# Substitutions in a minibinder against a Hypocreales peptidase S1 domain

The target is a peptidase S1 domain-containing protein from Hypocreales.

Target sequence: MSSTTSKPGRAAVWKLLPPASNHPAESTIIPDDGSKGSQESIIGQDQRALVDFSDLQEGGKYRSIVKIQARFESKGKPVWMMGTGWLMRPDILVTAGHVVYDWGRHYGAATQIRCYIGYNGRASVKTAQVQVRHGVNVVTTSEWIEAANNRTRDVAFVQLDRAFTGNLRTFNFVNTPMSGHKTLLGVVGYPGDKSLRDIETGDEENGAQMYEEYAKNDYDIEASPRHMVEYSISTFGGKILT

Starting binder: MIRIVEPPDADNIDVDDDDASISAATEALLIANYRYDGDLTLEEARKEYRRDLKIMLSVLENDLK

Predicted starting complex, target first:
């Protein structure tokens, strides 16, 4: 009987189509993270706050948080999904596997990925604050691709066509997840359930603006109930803790 | 077209090497997702997530040039 606990280290990788446009898609949907969809809020009341505009600007603490639009094909028509990621390097970002590979609607691999820093709604893309780059290669875990019944290892890297420029305020890492220690956790990203209305056109954009929320108490990874963590990730769509 | 790639040094990955940097909060979230979705202990989840990150970064740096 062969052991099933040994897992070879393999990755799934694909190339993206060349970019067709820098403009954000008019309609986007929240990716399906493969959860059962009956999860409870673990944060209690919605205390997400709009991020200060200065935090998105050059040198701001969230400058390296990336607004993602991932394109999928469904019966010859494009479907765009929203996501959040962060820069590991000026030309490589990290995001969730469910942003780049769709199990829930069976769309499979994303075909194009648009990435913005400084994004603050569709109208902001024409400003100097916002930079746009395009994904050229995607890497995720082979387990995510093969996961049909086991939605695990939900992480991906996207390599960009060129580096973002300027003072990106990339995260300085501390290697600190430790048993028994409490850490103040925050959730920062572009939640798909928040909308921005353009006063001139009346158009509404979900996931347009960056929000933040920090836990009221220190987070203890060992003590957290499973459904509380799952809800923070899946319900807000495209959010990644920083 | 999706390719499955195994980097040449996959068996030699040092999961305790701290050169790959992410924020403590992001690592805690990734470990929790590995733990809860995969029914892993906390320490197993930490090792598996770190292994996956190092493998994926190696693929970007070496196999896609």
């Amino acid at each position: 009987m062969s052991s099933t606990t040994s897992k070879p280290g393999r990755a799934a990788v694909w190339k993206l189509l060349p970019p067709a446009s820098n403009h954000p898609a008019e309609s986007t949907i929240i990716p399906d993270d493969g959860s059962k969809g009956s999860q409870e809020s673990i944060i209690g009341q919605d205390q997400r706050a709009l991020v200060d505009f200065s935090d998105l600007q050059e040198g701001g603490k969230y400058r390296s948080i990336v607004k993602i639009q991932a394109r999928f094909e469904s019966k010859g028509k494009p479907v765009w999904m929203m996501g959040t990621g962060w820069l590991m390097r000026p030309d490589i970002l990290v995001t969730a596997g469910h942003v780049v590979y769709d199990w829930g609607r069976h769309y499979g691999a994303a075909t194009q990925i648009r990435c913005y820093i400084g994004y603050n709604g569709r109208a902001s893309v024409k400003t100097a604050q916002v930079q746009v780059r395009h994904g050229v290669n995607v890497v995720t875990t082979s387990e995510w691709i093969e996961a049909a019944n086991n939605r695990t290892r939900d992480v991906a890297f996207v390599q960009l066509d060129r580096a973002f420029t300027g003072n990106l305020r990339t995260f300085n890492f501390v290697n600190t997840p430790m048993s028994g220690h409490k850490t103040l956790l925050g959730v920062v990203g572009y939640p798909g359930d928040k909308s921005l209305r353009d006063i001139e056109t009346g158009d509404e954009e979900n996931g347009a603006q960056m929000y933040e929320e920090y836990a009221k108490n220190d987070y203890d990874i060992e003590a957290s109930p499973r459904h509380m963590v799952e809800y923070s990730i899946s319900t807000f769509g495209g959010k990644i803790l920083t | 077209m999706i390719r499955i790639v195994e980097p040449p040094d996959a068996d030699n990955i040092d999961v305790d090497d701290d050169d790959a940097s992410i924020s403590a909060a992001t690592e805690a979230l990734l470990i929790a997702n590995y733990r809860y979705d995969g029914d892993l202990t906390l320490e197993e989840a930490r090792k598996e997530y770190r292994r996956d990150l190092k493998i994926m970064l190696s693929v970007l740096e070496n196999d896609l040039k």

All structures and outcomes here are computed predictions, with nothing measured in an assay.

## The binder's strand and second helix

I2L + I22W leaves predicted affinity essentially unchanged. In the binder's N-terminal loop, L2 keeps isoleucine's contacts with target W14 and Y101 and adds A12. In the first helix, W22 gives up target W86 but forms a backbone hydrogen bond with F173. The starting design remains the reference.

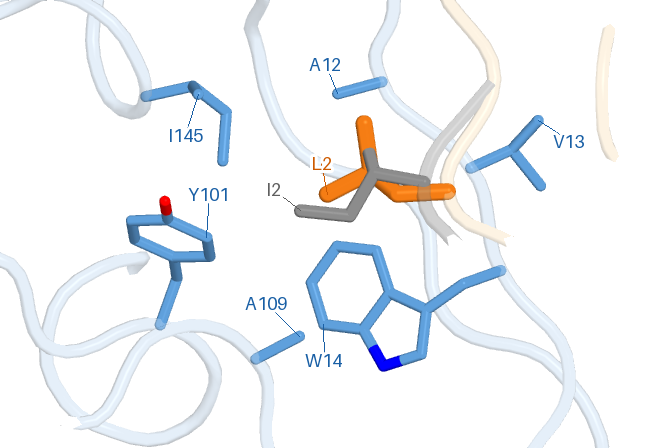
I2L beside target A12, W14 and Y101, with the old side chain gray, the new one orange and target residues blue. Here and below, any dashes link polar atoms that lie close in one sampled model; the description keeps to bonds found in a majority of the models.

With E6K + L57W, predicted affinity increases, and this mutant becomes the reference. Just past the binder's strand, K6 lies against target R10 as glutamate did. In the second helix, W57 retains target M88 and F157 and also reaches R89 and I92. The broader coverage may help, but neither substitution is tested alone.

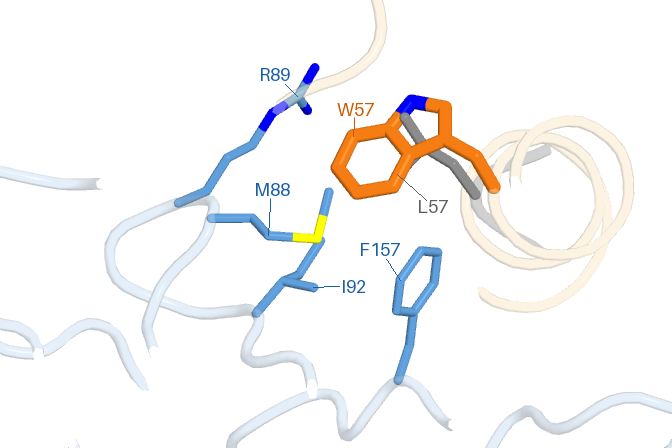
L57W with target M88, R89, I92 and F157.

M1F + I55K makes the modelled interface deteriorate sharply, and both are discarded. The binder's first residue only grazes target V13 and W14 in either form. I55 in the second helix rests on target G9 and R10, whereas K55 merely brushes P8 and G9. Lost packing and a positive charge near R10 are plausible causes.

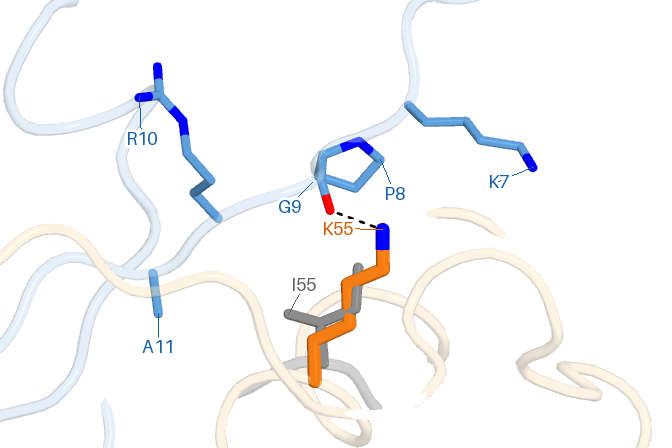
I55K beside the target loop around P8, G9 and R10.

## The second helix over target F157

L53V increases predicted affinity and is carried forward. Binder L53 contacts target V155, F157 and F173, while the smaller valine only skims F157. The binder repositions, bringing its A24 to target F173 and its L29 to R153. A shorter side chain may allow the helices to settle more favorably despite making less contact itself.

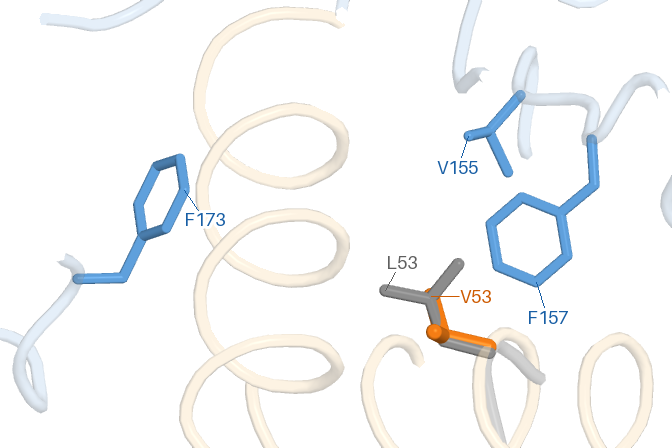
L53V with target V155, F157 and F173.

The modelled interface improves with W57L + D63E + L64S, the new reference. Restoring binder L57 gives up target R89 and I92 but keeps M88 and F157, so tryptophan's reach appears dispensable. Near the helix end, D63 has no stable partner, whereas the longer E63 meets target V13 and forms a salt bridge with K15. S64 largely loses leucine's contacts with target V13 and N137. The salt bridge is an attractive explanation, though not an isolated one.

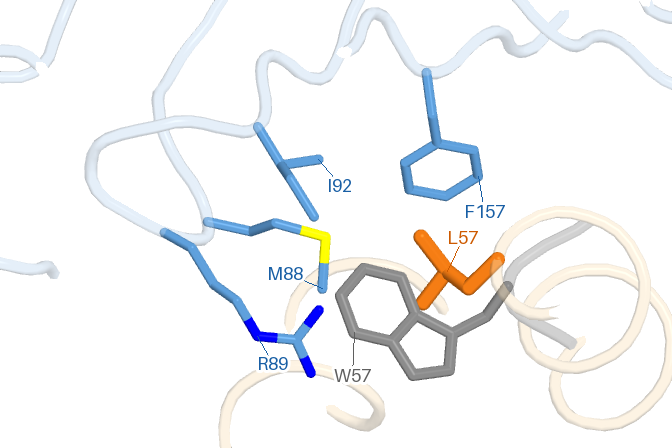
W57L with target M88, R89, I92 and F157.

L60N causes a steep decrease in predicted affinity and is rejected. Binder L60 covers target N137, V138, V139, F157 and Q159. Asparagine hydrogen-bonds to N137 and Q159, but the nonpolar contacts disappear and the binder moves. Those bonds apparently cannot replace leucine's fit on this largely hydrophobic patch.

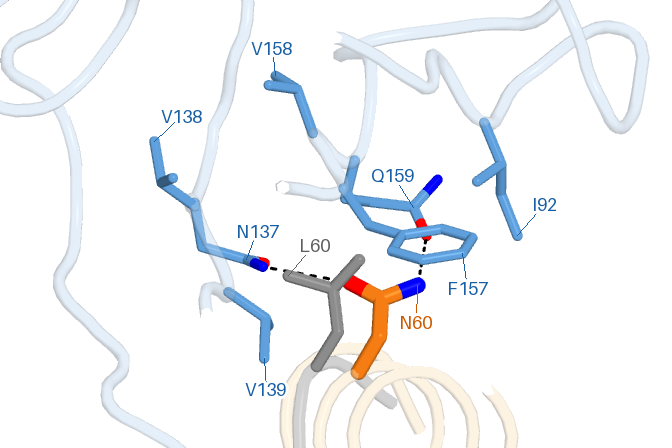
L60N among target N137, V139, F157 and Q159.

For I31G + L60F + E63M, predicted affinity decreases, so the reference stands. Glycine removes a marginal contact and may loosen the binder's first helix. F60 adds target I92 and V158 to leucine's partners, while M63 keeps V13 and gains N137 but loses the K15 salt bridge. Extra contact at position 60 does not secure a gain in this combination.

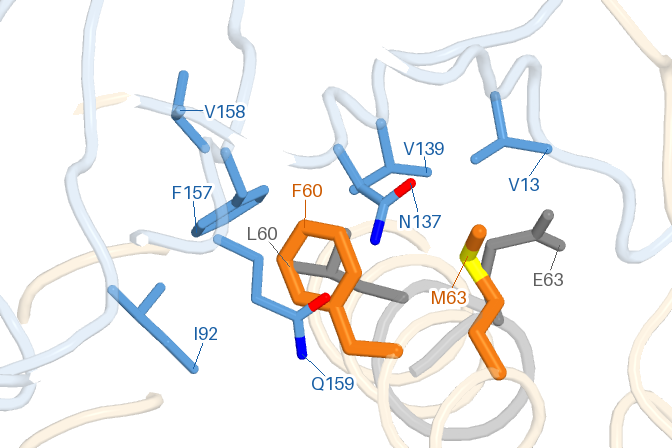
L60F and E63M with target V13, I92, N137 and F157.

## The helices and the target loops

E27L + L57I decreases predicted affinity substantially and is dropped. In the binder's first helix, E27 contacts target N175 and hydrogen-bonds to T176, including its backbone. Leucine lies against T176 and P177 without those bonds, and the binder shifts. Since I57 retains target M88 and F157, the lost polar anchor is the likelier cause, although isoleucine's branching could also matter.

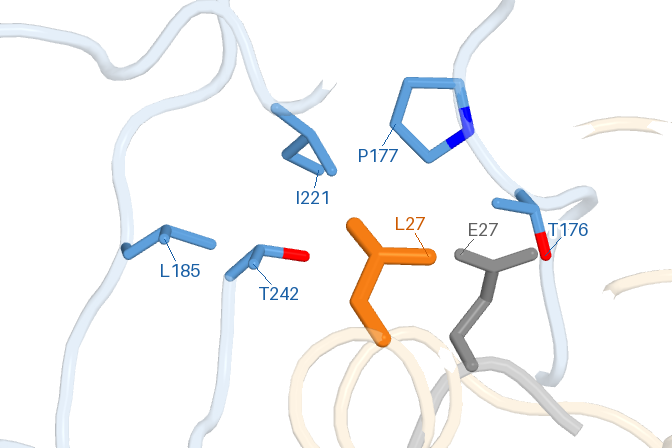
E27L near target T176 and P177, with the old binder laid onto the new pose.

Under R51E the modelled interface deteriorates markedly, and arginine stays. In the binder's second helix, R51 only brushes target K7, P8 and G9, and glutamate has no lasting partner. Binder A10 and I55 also lose contacts with target G9 and R10, respectively. The effect may be indirect, since arginine's own slight contacts do not explain its size.

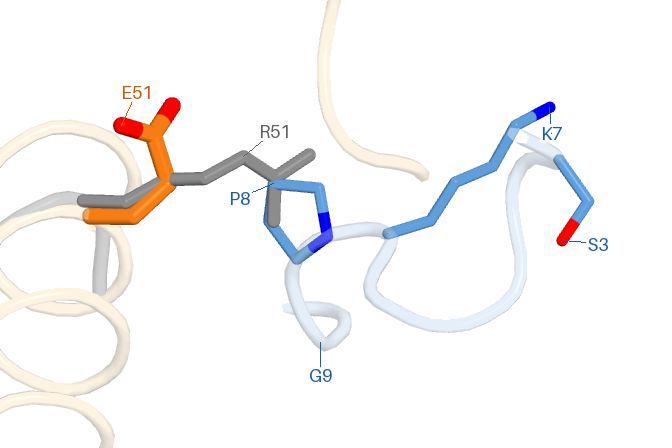
R51E near target K7, P8 and G9.

A20P + S21E + L29I, all in the binder's first helix, makes no clear difference to predicted affinity and is not kept. P20 grazes target F173 as alanine does. E21 preserves serine's contact with target M88 and adds a salt bridge to R89, while I29 keeps V155 but loses R153. Gains and losses may cancel.

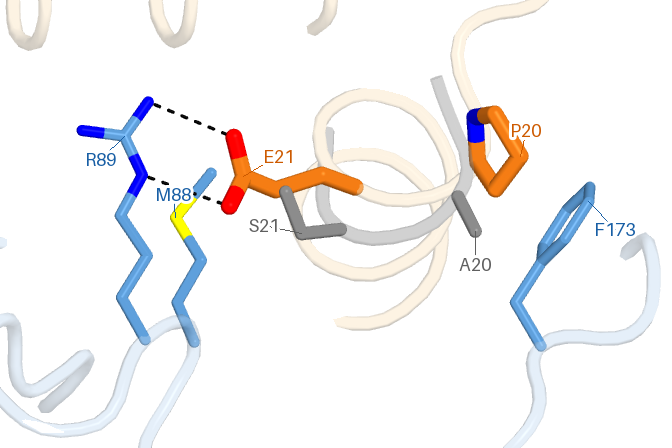
S21E and A20P with target M88, R89 and F173.

Predicted affinity decreases sharply for Y36A + R46E, which is discarded. At the end of the binder's first helix, alanine loses tyrosine's contact with target R151. In the second helix, R46 lies along target N175 and hydrogen-bonds to the T176 backbone, whereas glutamate scarcely reaches either. The binder changes position, and either lost anchor could be responsible.

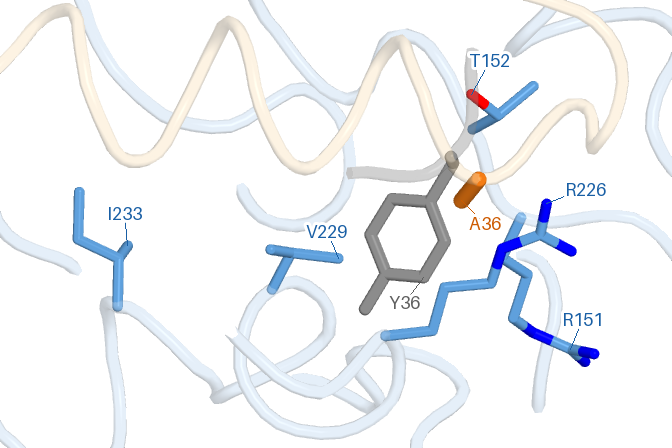
Y36A with target R151, T152 and R226.

With N33S + E48L the modelled interface is about as good as before, and the reference is retained. In the binder's first helix, serine preserves asparagine's hydrogen bond to the target R153 backbone. In the second, L48 touches target K7 but gives up glutamate's salt bridges to K7 and R153. These seem expendable, perhaps because binder D52 pairs with the same residues in the reference.

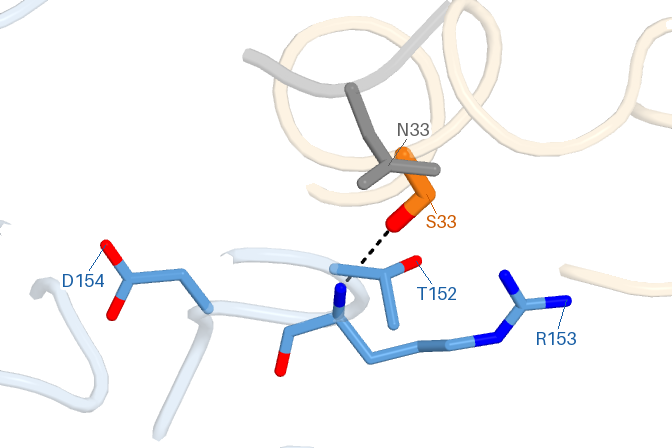
N33S with target T152, R153 and D154.

Y34F + Y49M brings a large deterioration of the modelled interface and is rejected. The binder rearranges: position 34 in its first helix leaves target I221 for W86, V94, D154 and V155, making backbone hydrogen bonds with R153 and D154. In the second helix, M49 loses tyrosine's contact with target R153. Binder A24, A25 and E27 also lose contacts, suggesting that the new seating costs more than it gains.

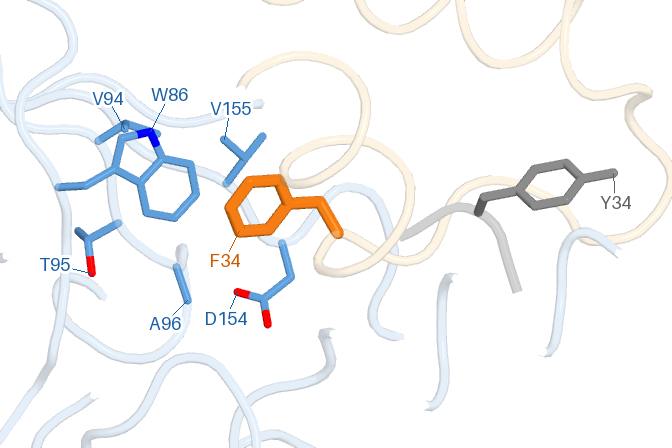
Y34F among target W86, V94, D154 and V155, with the old binder laid onto the new pose.

S21E + N33Q + L42V leaves predicted affinity level and is not carried forward. Binder E21 again pairs with target R89. Q33 extends backbone hydrogen bonding from target R153 to R151 and D154, while V42 in the second helix trades target M178 for E222. The added polar bonds bring no evident net benefit.

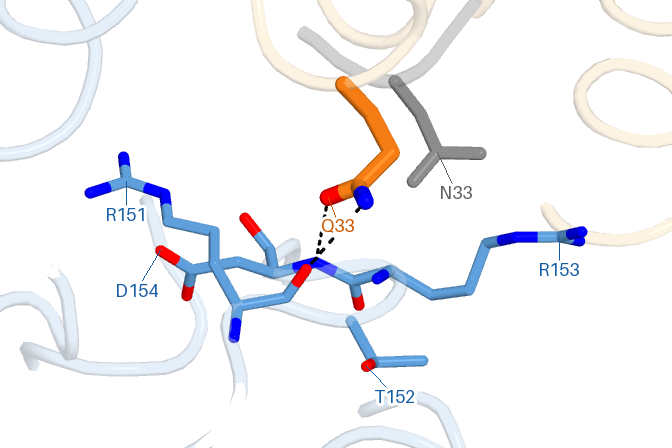
N33Q beside target R151, T152, R153 and D154.

## The patch around target V139 and F157

A25G + L60Q + E63Q makes the modelled interface deteriorate severely, and the reference stays. The mutant cannot be placed reliably, so its contacts are unknown. In the reference, binder A25 and L60 both touch target F157, and E63 pairs with K15. Removing nonpolar surface and a charge together probably undermines this region.

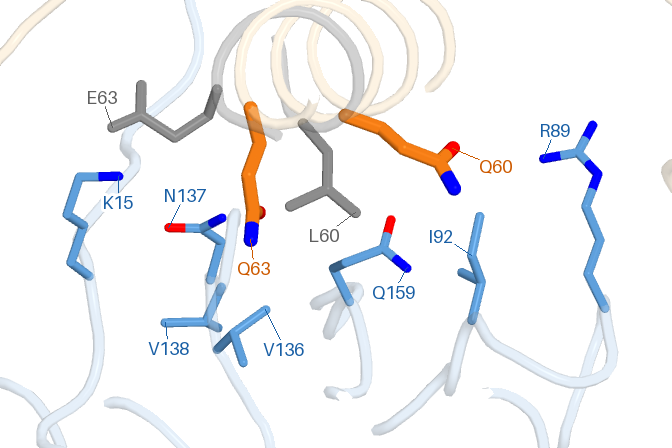
L60Q and E63Q near target K15, N137 and Q159, with the mutant laid onto the earlier design's pose.

With R35H + Y36E + L60F, predicted affinity decreases, and the mutant is set aside. In the binder's first helix, H35 meets target P225 in place of arginine's glancing contacts, and E36 exchanges R151 contact for a hydrogen bond to T152. F60 again adds target I92 and V158. As in the earlier F60 mutant, binder I55 loses target R10 and binder V59 loses target A11, hinting that the bulky ring displaces the helix.

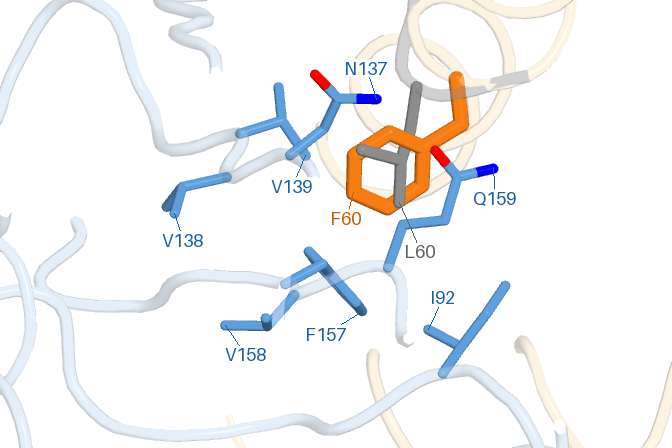
L60F with target I92, V139, F157 and V158.

## The interface as a whole

The best design carries E6K + L53V + D63E + L64S, with position 57 back at leucine. Its modelled interface is confident and far better than that of the start.

Final binder: MIRIVKPPDADNIDVDDDDASISAATEALLIANYRYDGDLTLEEARKEYRRDVKIMLSVLENESK

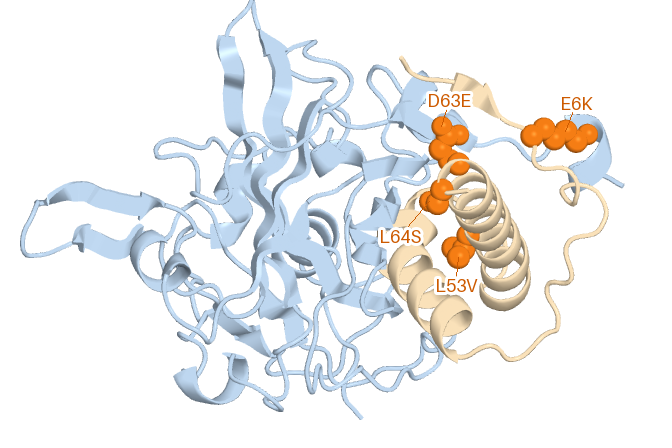
The final complex, with the target pale blue, the binder pale orange and side chains that differ from the start as orange spheres.

The predictions favor a binder whose R3 and V5 pair through their backbones with target V13 and A11, and whose second helix lays nonpolar side chains over target M88, V139 and F157. Binder M56, L57 and V59 contribute to that surface. The clearest preferences, from single substitutions, are valine over leucine at 53, leucine over asparagine at 60, and arginine over glutamate at 51.

Combined substitutions suggest keeping a hydrophobic residue at binder 55, glutamate at 63 for target K15, hydrogen-bonding E27 and R46 for target T176, and the tyrosines at 34, 36 and 49. Binder 33 accepts several polar side chains that bond to the target R153 backbone, and positions 2, 21, 22 and 48 appear tolerant.

The predictions disfavor polar residues at binder 60, probably aromatic bulk there too, and charge reversal at 51 or possibly 46. Additional contacts offer little when they come at the expense of how the helices sit on the target.